Q: The target is a bacterial transcriptional regulator, possibly just one domain of it.

Target sequence: MDAVLIAKERTSLSEDAFYEIVVWQVPSPVPGSGHRFKYRLALVVRGECVLRYDNERGKGDHRHIGEREEPFAFTTLEALLTAFERDMERMLA

Starting nanobody, numbered sequentially: QVQLVESGGGLVQAEGSLRLSCLVSGDYFFLYTAGWYRQAPGKQREFVARIGFSSMTNYADSVRGRFTISKDNSKKTLYLQMGSLQPEDTAVYYCRLSNVNTYWGQGTQVTVSS

A: All structures and outcomes here come from computation, and none from an assay.

Q: How does the binder substitution Asn99Phe alter the interaction with the target?

A: The predicted interaction is greatly diminished. Asn99, in CDR3, lies against the target's Ala7 and hydrogen-bonds to the backbone of Lys8. The mutant has no reliable pose, perhaps because a bulky ring cannot replace that bond to the strand.

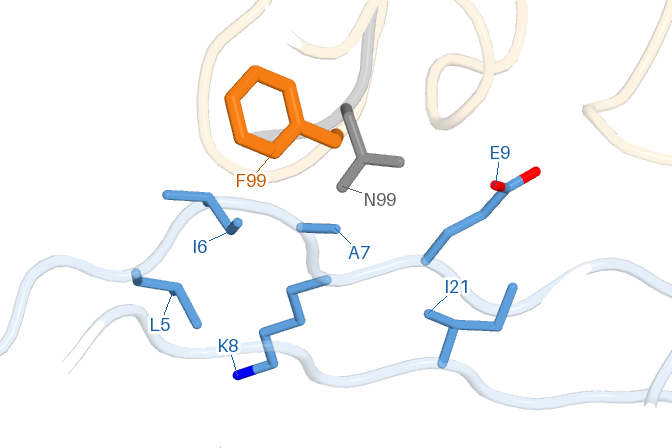
Asn99Phe near the target's Ala7 and Lys8, with the old side chain gray, the new one orange and target residues blue. Each close-up shows one of several predicted models, with close polar atoms joined by dashes; the text counts only contacts that most of the models share.

Q: Does Ser98Asn reduce binding?

A: No, predicted binding holds. Neither side chain at this CDR3 position keeps steady contact with the target, though the binder's Thr33 loses its hydrogen bond to the target's Glu9. The starting design remains the running best.

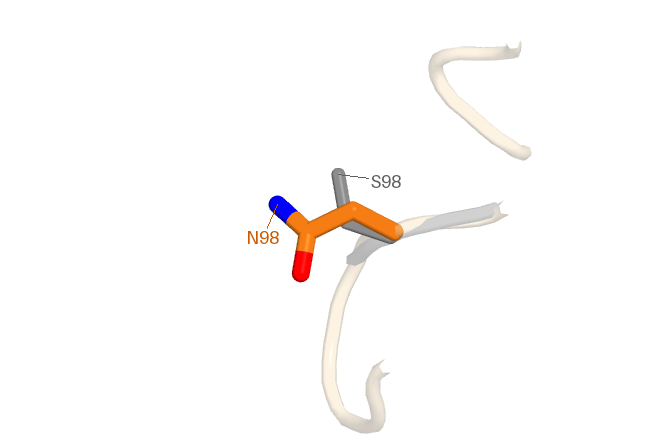
Ser98Asn, with no target residue close enough to draw.

Q: Does Tyr28Leu tighten or loosen the complex?

A: It loosens the modelled complex. Tyr28, in CDR1, rests against the target's Ile6, Phe37 and Leu77 and hydrogen-bonds to Gln25. Leucine, shorter and without a hydroxyl, keeps only Ile6, and small gains elsewhere apparently cannot compensate.

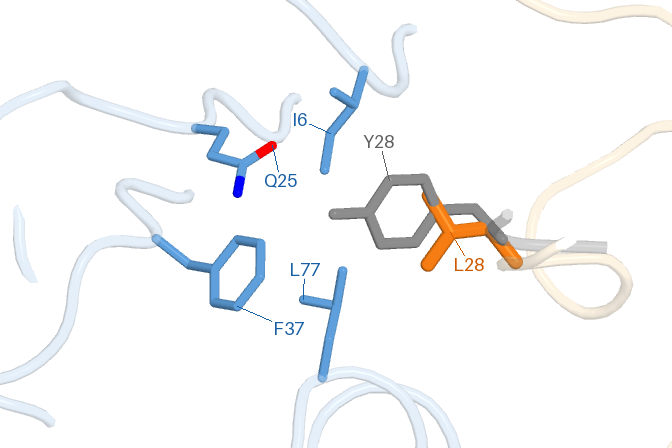
Tyr28Leu with the target's Ile6, Gln25, Phe37 and Leu77.

Q: If we make Phe30Trp, do we lose affinity?

A: Yes, predicted affinity falls. Phe30, also in CDR1, leans on Leu77 and Glu78 in the target's helix. Tryptophan keeps both and adds Leu81, so the contacts do not explain the loss.

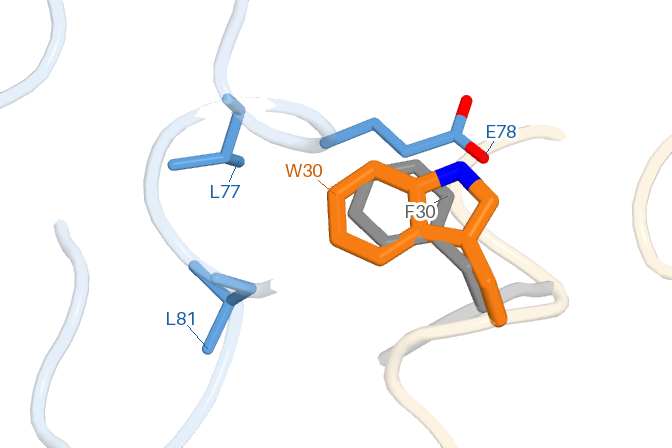
Phe30Trp with the target's Leu77, Glu78 and Leu81.

Q: Phe30Asp: good idea or bad idea for binding?

A: Bad idea; predicted binding drops sharply, and no dependable pose emerges. Aspartate removes the ring that covers the target's Leu77 and would put a negative charge near Glu78, both plausibly costly.

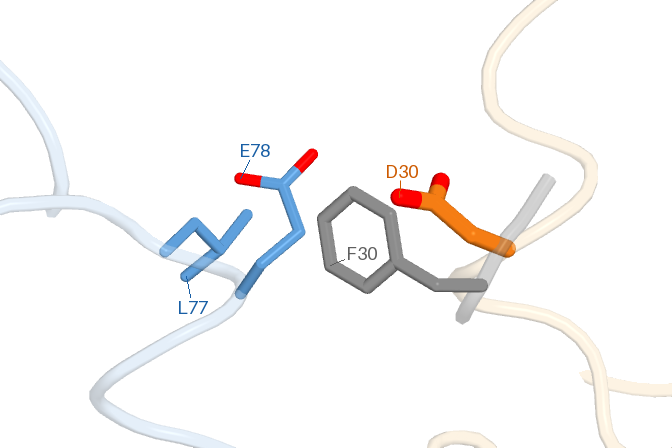
Phe30Asp with the target's Leu77 and Glu78.

Q: How does Ser55Thr + Val100Ile alter the interaction?

A: The predicted interaction is enhanced. In CDR2, Ser55 only grazes the target's Glu85, whereas threonine hydrogen-bonds to Glu85 and Glu89. The binder's Phe53 also gains a backbone bond to Glu85. In CDR3, the longer isoleucine keeps valine's contacts with the target's Leu5, Ile6 and Ala7 and reaches Lys8. Neither substitution can be credited alone, and both enter the running best.

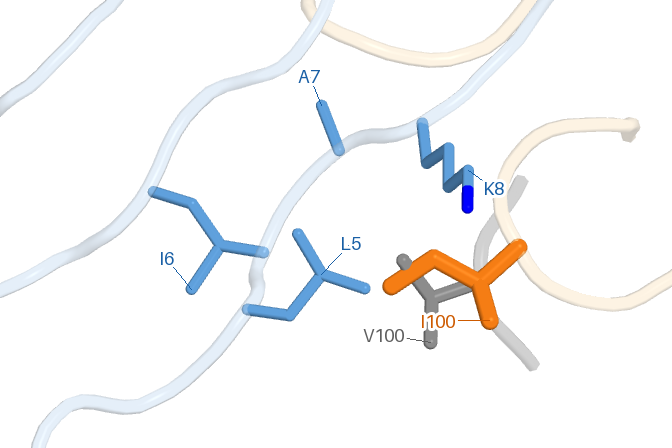
Val100Ile with the target's Leu5, Ile6, Ala7 and Lys8.

Q: Does Ser54Tyr reduce binding?

A: No, computed binding stays about level. Ser54, in CDR2, bonds to the target's Glu85 through both backbone and side chain. Tyrosine keeps the backbone bond and settles against Thr82, while the binder's Thr55 loses its bond to the target's Glu89. The changes may roughly cancel, and serine stays.

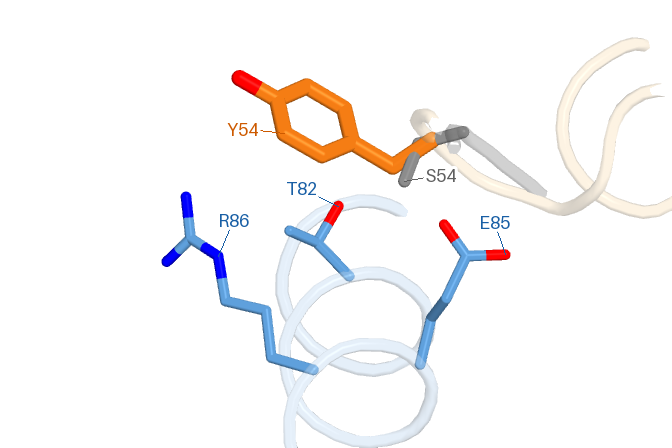
Ser54Tyr with the target's Thr82, Glu85 and Arg86.

Q: Does Phe53Trp + Ser54Tyr tighten or loosen the complex?

A: It loosens the modelled complex. Phe53 nestles between the target's strands and helix, touching Tyr19, Ile21, Leu81 and Glu85. Tryptophan trades packing against Glu85 for Phe84, and the binder's Tyr54 behaves as before. Since Ser54Tyr alone is about neutral, the larger ring at 53 is the likelier cause.

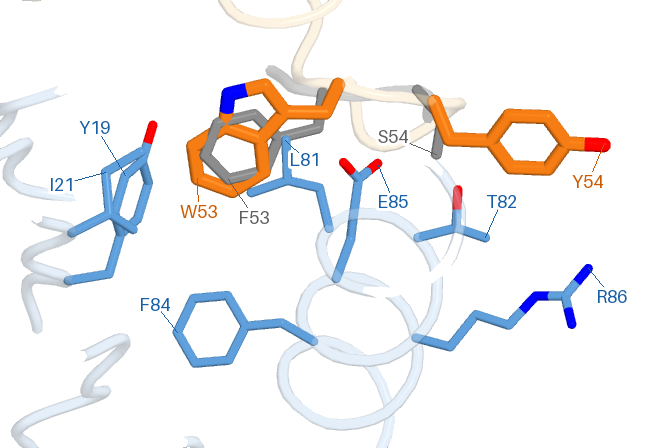
Phe53Trp + Ser54Tyr with the target's Tyr19, Ile21, Leu81, Phe84 and Glu85.

Q: If we make Ser98Gly, do we lose affinity?

A: Yes, computed affinity falls. In the running best, Ser98 hydrogen-bonds to the target's Glu9, which glycine merely brushes. The binder's Thr33 finds new bonds, but its Asn99 and Ile100 both lose their hold on the target's Ile6, suggesting that glycine's flexibility unsettles CDR3.

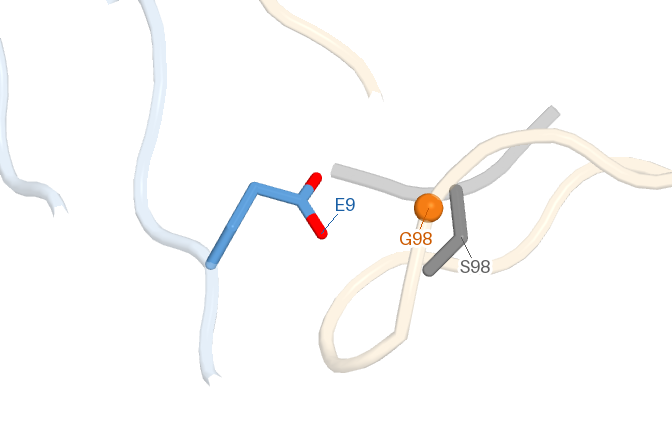
Ser98Gly with the target's Glu9.

Q: Asn99Asp: good idea or bad idea?

A: Bad idea; expected binding drops steeply. Asn99 now hydrogen-bonds to the backbone of the target's Ile6 and Lys8, and aspartate makes only glancing contact there. It is similar in size but cannot donate a hydrogen bond through its side chain, and it brings negative charge near the target's Glu9. With Asn99Phe, this suggests the amide itself matters.

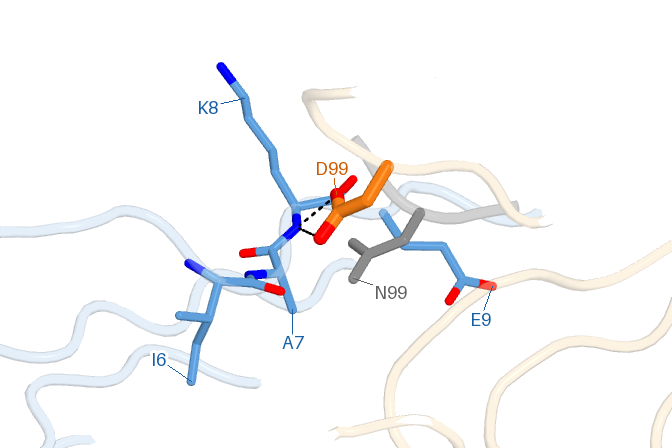
Asn99Asp with the target's Ile6, Ala7, Lys8 and Glu9.

Q: How does Thr55Gly alter the interaction?

A: The modelled interaction is much diminished. Glycine keeps the backbone bond to the target's Glu85 but loses threonine's side-chain bonds to Glu85 and Glu89. The binder's Phe53 and Ser54 also lose their backbone bonds to that Glu85, so threonine probably helps hold the loop against the helix.

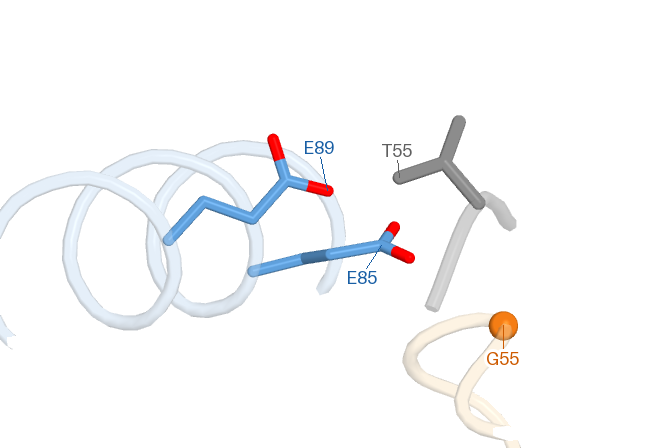
Thr55Gly with the target's Glu85 and Glu89.

Q: Does Phe30His + Phe53Val reduce binding?

A: Yes, predicted binding falls greatly, and the pose becomes uncertain. Both original rings touch the target's Leu81 and its hydrophobic neighbors. Histidine is more polar and valine much smaller, so either could weaken that packing, but their effects cannot be separated.

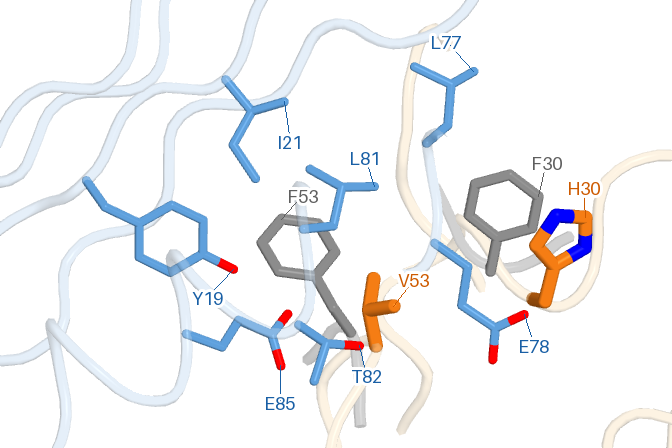
Phe30His + Phe53Val with the target's Tyr19, Ile21, Leu77, Glu78 and Leu81.

Q: Does Met56Trp tighten or loosen the complex?

A: It loosens the computed complex. Met56, in CDR2, stretches across the target's Leu13, Glu85, Met88 and Glu89, with a backbone bond to Glu85. Tryptophan retains only Leu13, and neighboring binder residues lose backbone bonds to the helix. A rigid, broad ring seems to fit less well than a flexible chain.

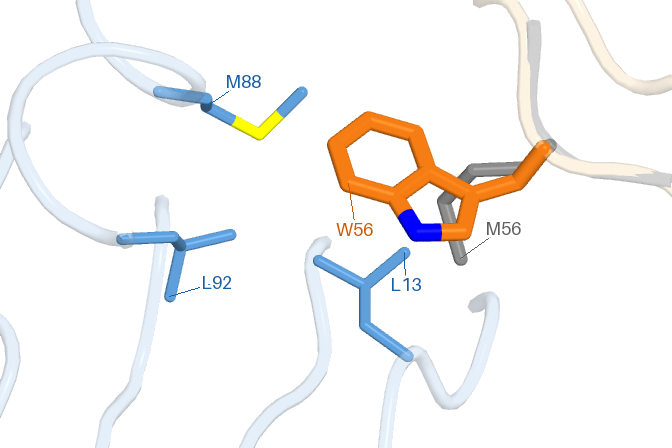
Met56Trp with the target's Leu13, Met88 and Leu92, the old binder laid onto the new pose.

Q: If we make Ser98Tyr + Ile100Val, do we lose affinity?

A: Yes, predicted affinity falls. Tyrosine gives up serine's bond to the target's Glu9 without finding another steady contact, and valine no longer reaches Lys8. CDR2 also loses bonds to the target's Glu85. Either substitution, or both, could be responsible.

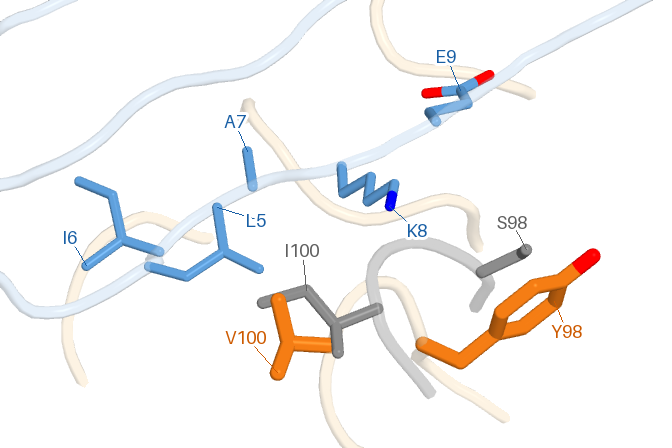
Ser98Tyr + Ile100Val with the target's strand from Leu5 to Glu9.

Q: Met56Gln: good idea or bad idea?

A: Bad idea; modelled binding drops. Glutamine only skims the target's Leu13 and loses methionine's helix contacts, including Met88. It is about as long and flexible as methionine but polar, so with the tryptophan result this suggests a need for a chain both pliable and hydrophobic.

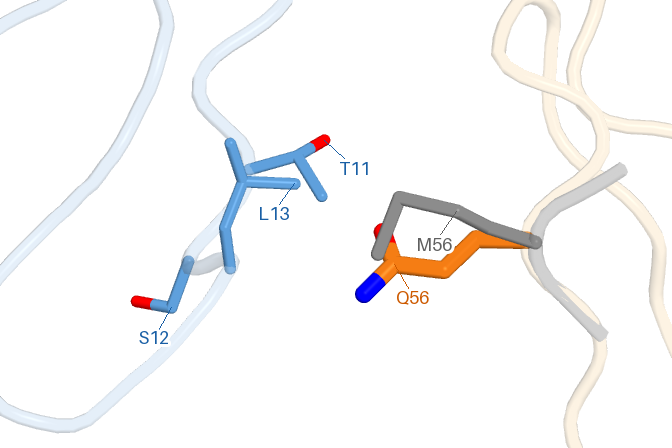
Met56Gln with the target's Thr11, Ser12 and Leu13, the old binder laid onto the new pose.

Q: How does Gly52Leu alter the interaction?

A: The predicted interaction is enhanced. Gly52, in CDR2, has only a faint contact with the target's Glu85. Leucine adds a hydrophobic side chain against Tyr19, plausibly filling unused space, although the binder's Phe30 slips off the target's Leu81. Leu52 joins the running best.

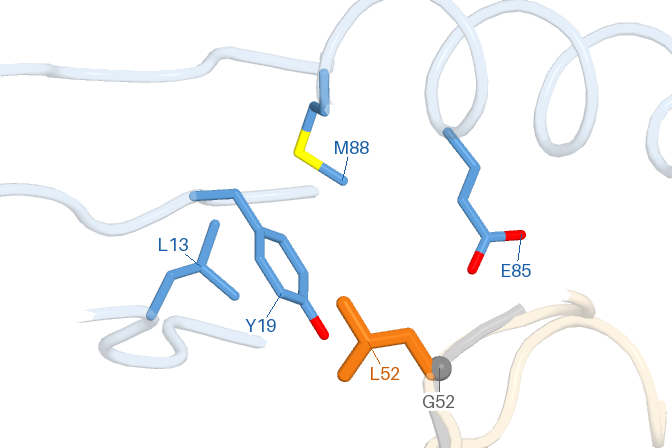
Gly52Leu with the target's Leu13, Tyr19, Glu85 and Met88.

Q: Does Tyr28Ile reduce binding?

A: Yes, it greatly reduces computed binding. Isoleucine loses tyrosine's contact with the target's Leu77 and its bond to Gln25, and scarcely reaches Ile6. As with leucine, hydrophobicity alone seems unable to replace the ring's reach and hydroxyl.

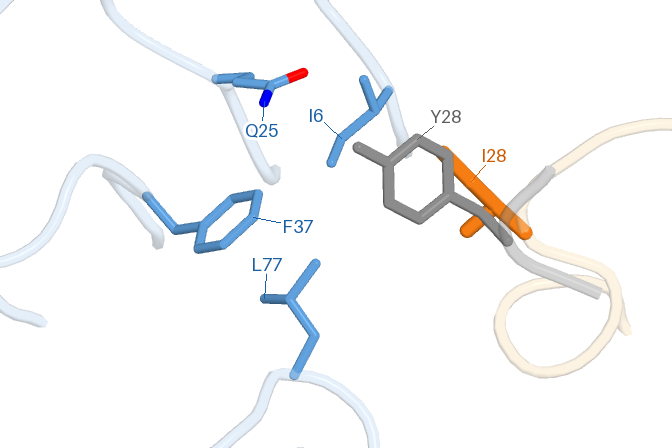
Tyr28Ile with the target's Ile6, Gln25, Phe37 and Leu77.

Q: Does Thr55Arg + Asn99Val tighten or loosen the complex?

A: It loosens the modelled complex considerably. Arginine replaces threonine's hydrogen bond to the target's Glu89 with a salt bridge, but also comes near the like charge of Arg86. Valine keeps asparagine's contact with the target's Ala7 and forms a backbone-to-backbone bond with Lys8, while the binder's Ile100 loses touch with that lysine. Charge repulsion or the missing amide might contribute, but neither is isolated.

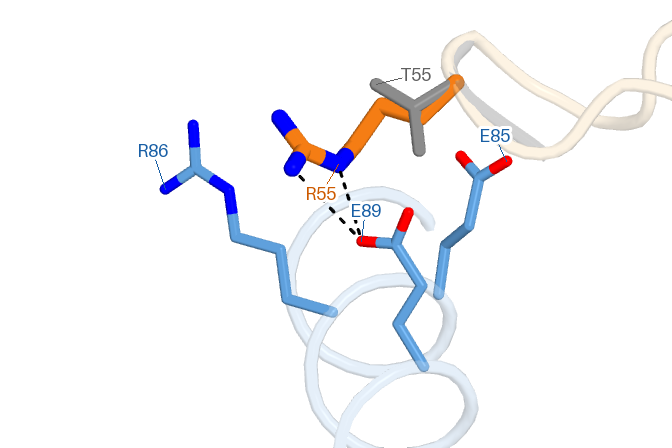
Thr55Arg with the target's Glu85, Arg86 and Glu89.

Q: If we make Ser98Asn in the current running best, do we lose affinity?

A: No, predicted affinity rises, and Asn98 is kept. Serine and asparagine both just brush the target's Glu9, and the binder's Thr33 again loses its bond to it, so the contacts do not explain the gain. The same substitution is about neutral in the starting design, which suggests that its effect depends on the other changes.

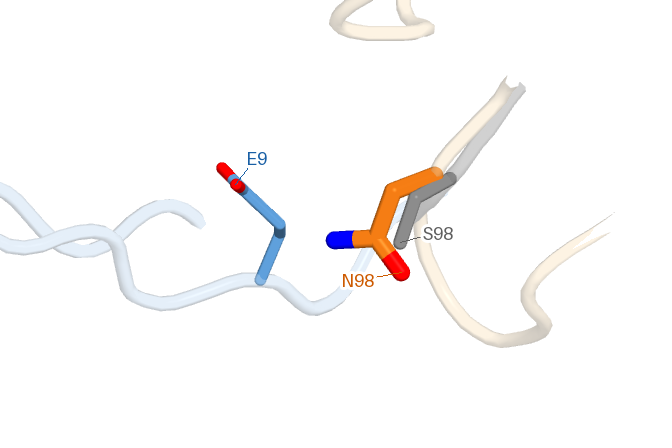
Ser98Asn with the target's Glu9.

Q: Which design comes out best overall?

A: The one carrying Gly52Leu + Ser55Thr + Ser98Asn + Val100Ile. It is predicted to bind far better than the start, with a confidently modelled interface.

Final sequence: QVQLVESGGGLVQAEGSLRLSCLVSGDYFFLYTAGWYRQAPGKQREFVARILFSTMTNYADSVRGRFTISKDNSKKTLYLQMGSLQPEDTAVYYCRLNNINTYWGQGTQVTVSS

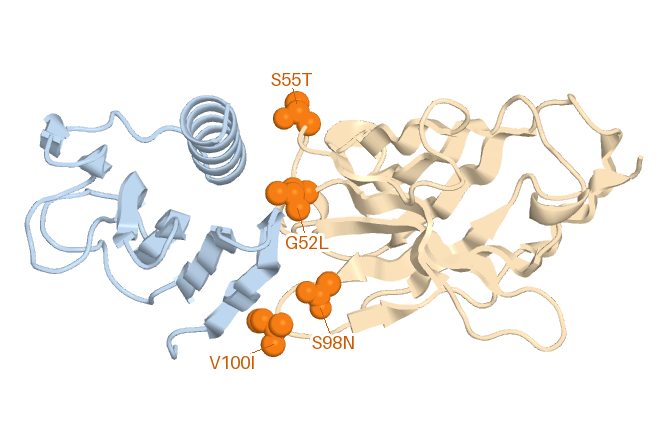
The whole final complex, with the target pale blue, the binder pale orange and the side chains that differ from the start as orange spheres.

Q: What does this target want from a binder?

A: The predictions favor hydrophobic cover where its strands meet its helix. In CDR1, that means tyrosine at 28, reaching the target's Leu77 and Gln25, and phenylalanine at 30, with the untested Leu31 alongside. In CDR2, it means leucine at 52 against the target's Tyr19, phenylalanine at 53 against Tyr19, Ile21 and Leu81, and flexible methionine at 56 against Met88.

They also favor hydrogen bonds on either side. The backbone of binder residues 53 to 56 grips the target's Glu85, and Thr55 bonds to Glu89, while position 54 tolerates serine or tyrosine. In CDR3, Asn99 bonds to the target's strand backbone and Ile100 lies along Leu5 to Lys8, with asparagine at 98 helping in the final context.

The predictions disfavor aliphatic residues at binder position 28, tryptophan at 30, 56 and probably 53, and aspartate at 30 or 99. They also count against phenylalanine at 99, glutamine at 56, and glycine at 55 or 98.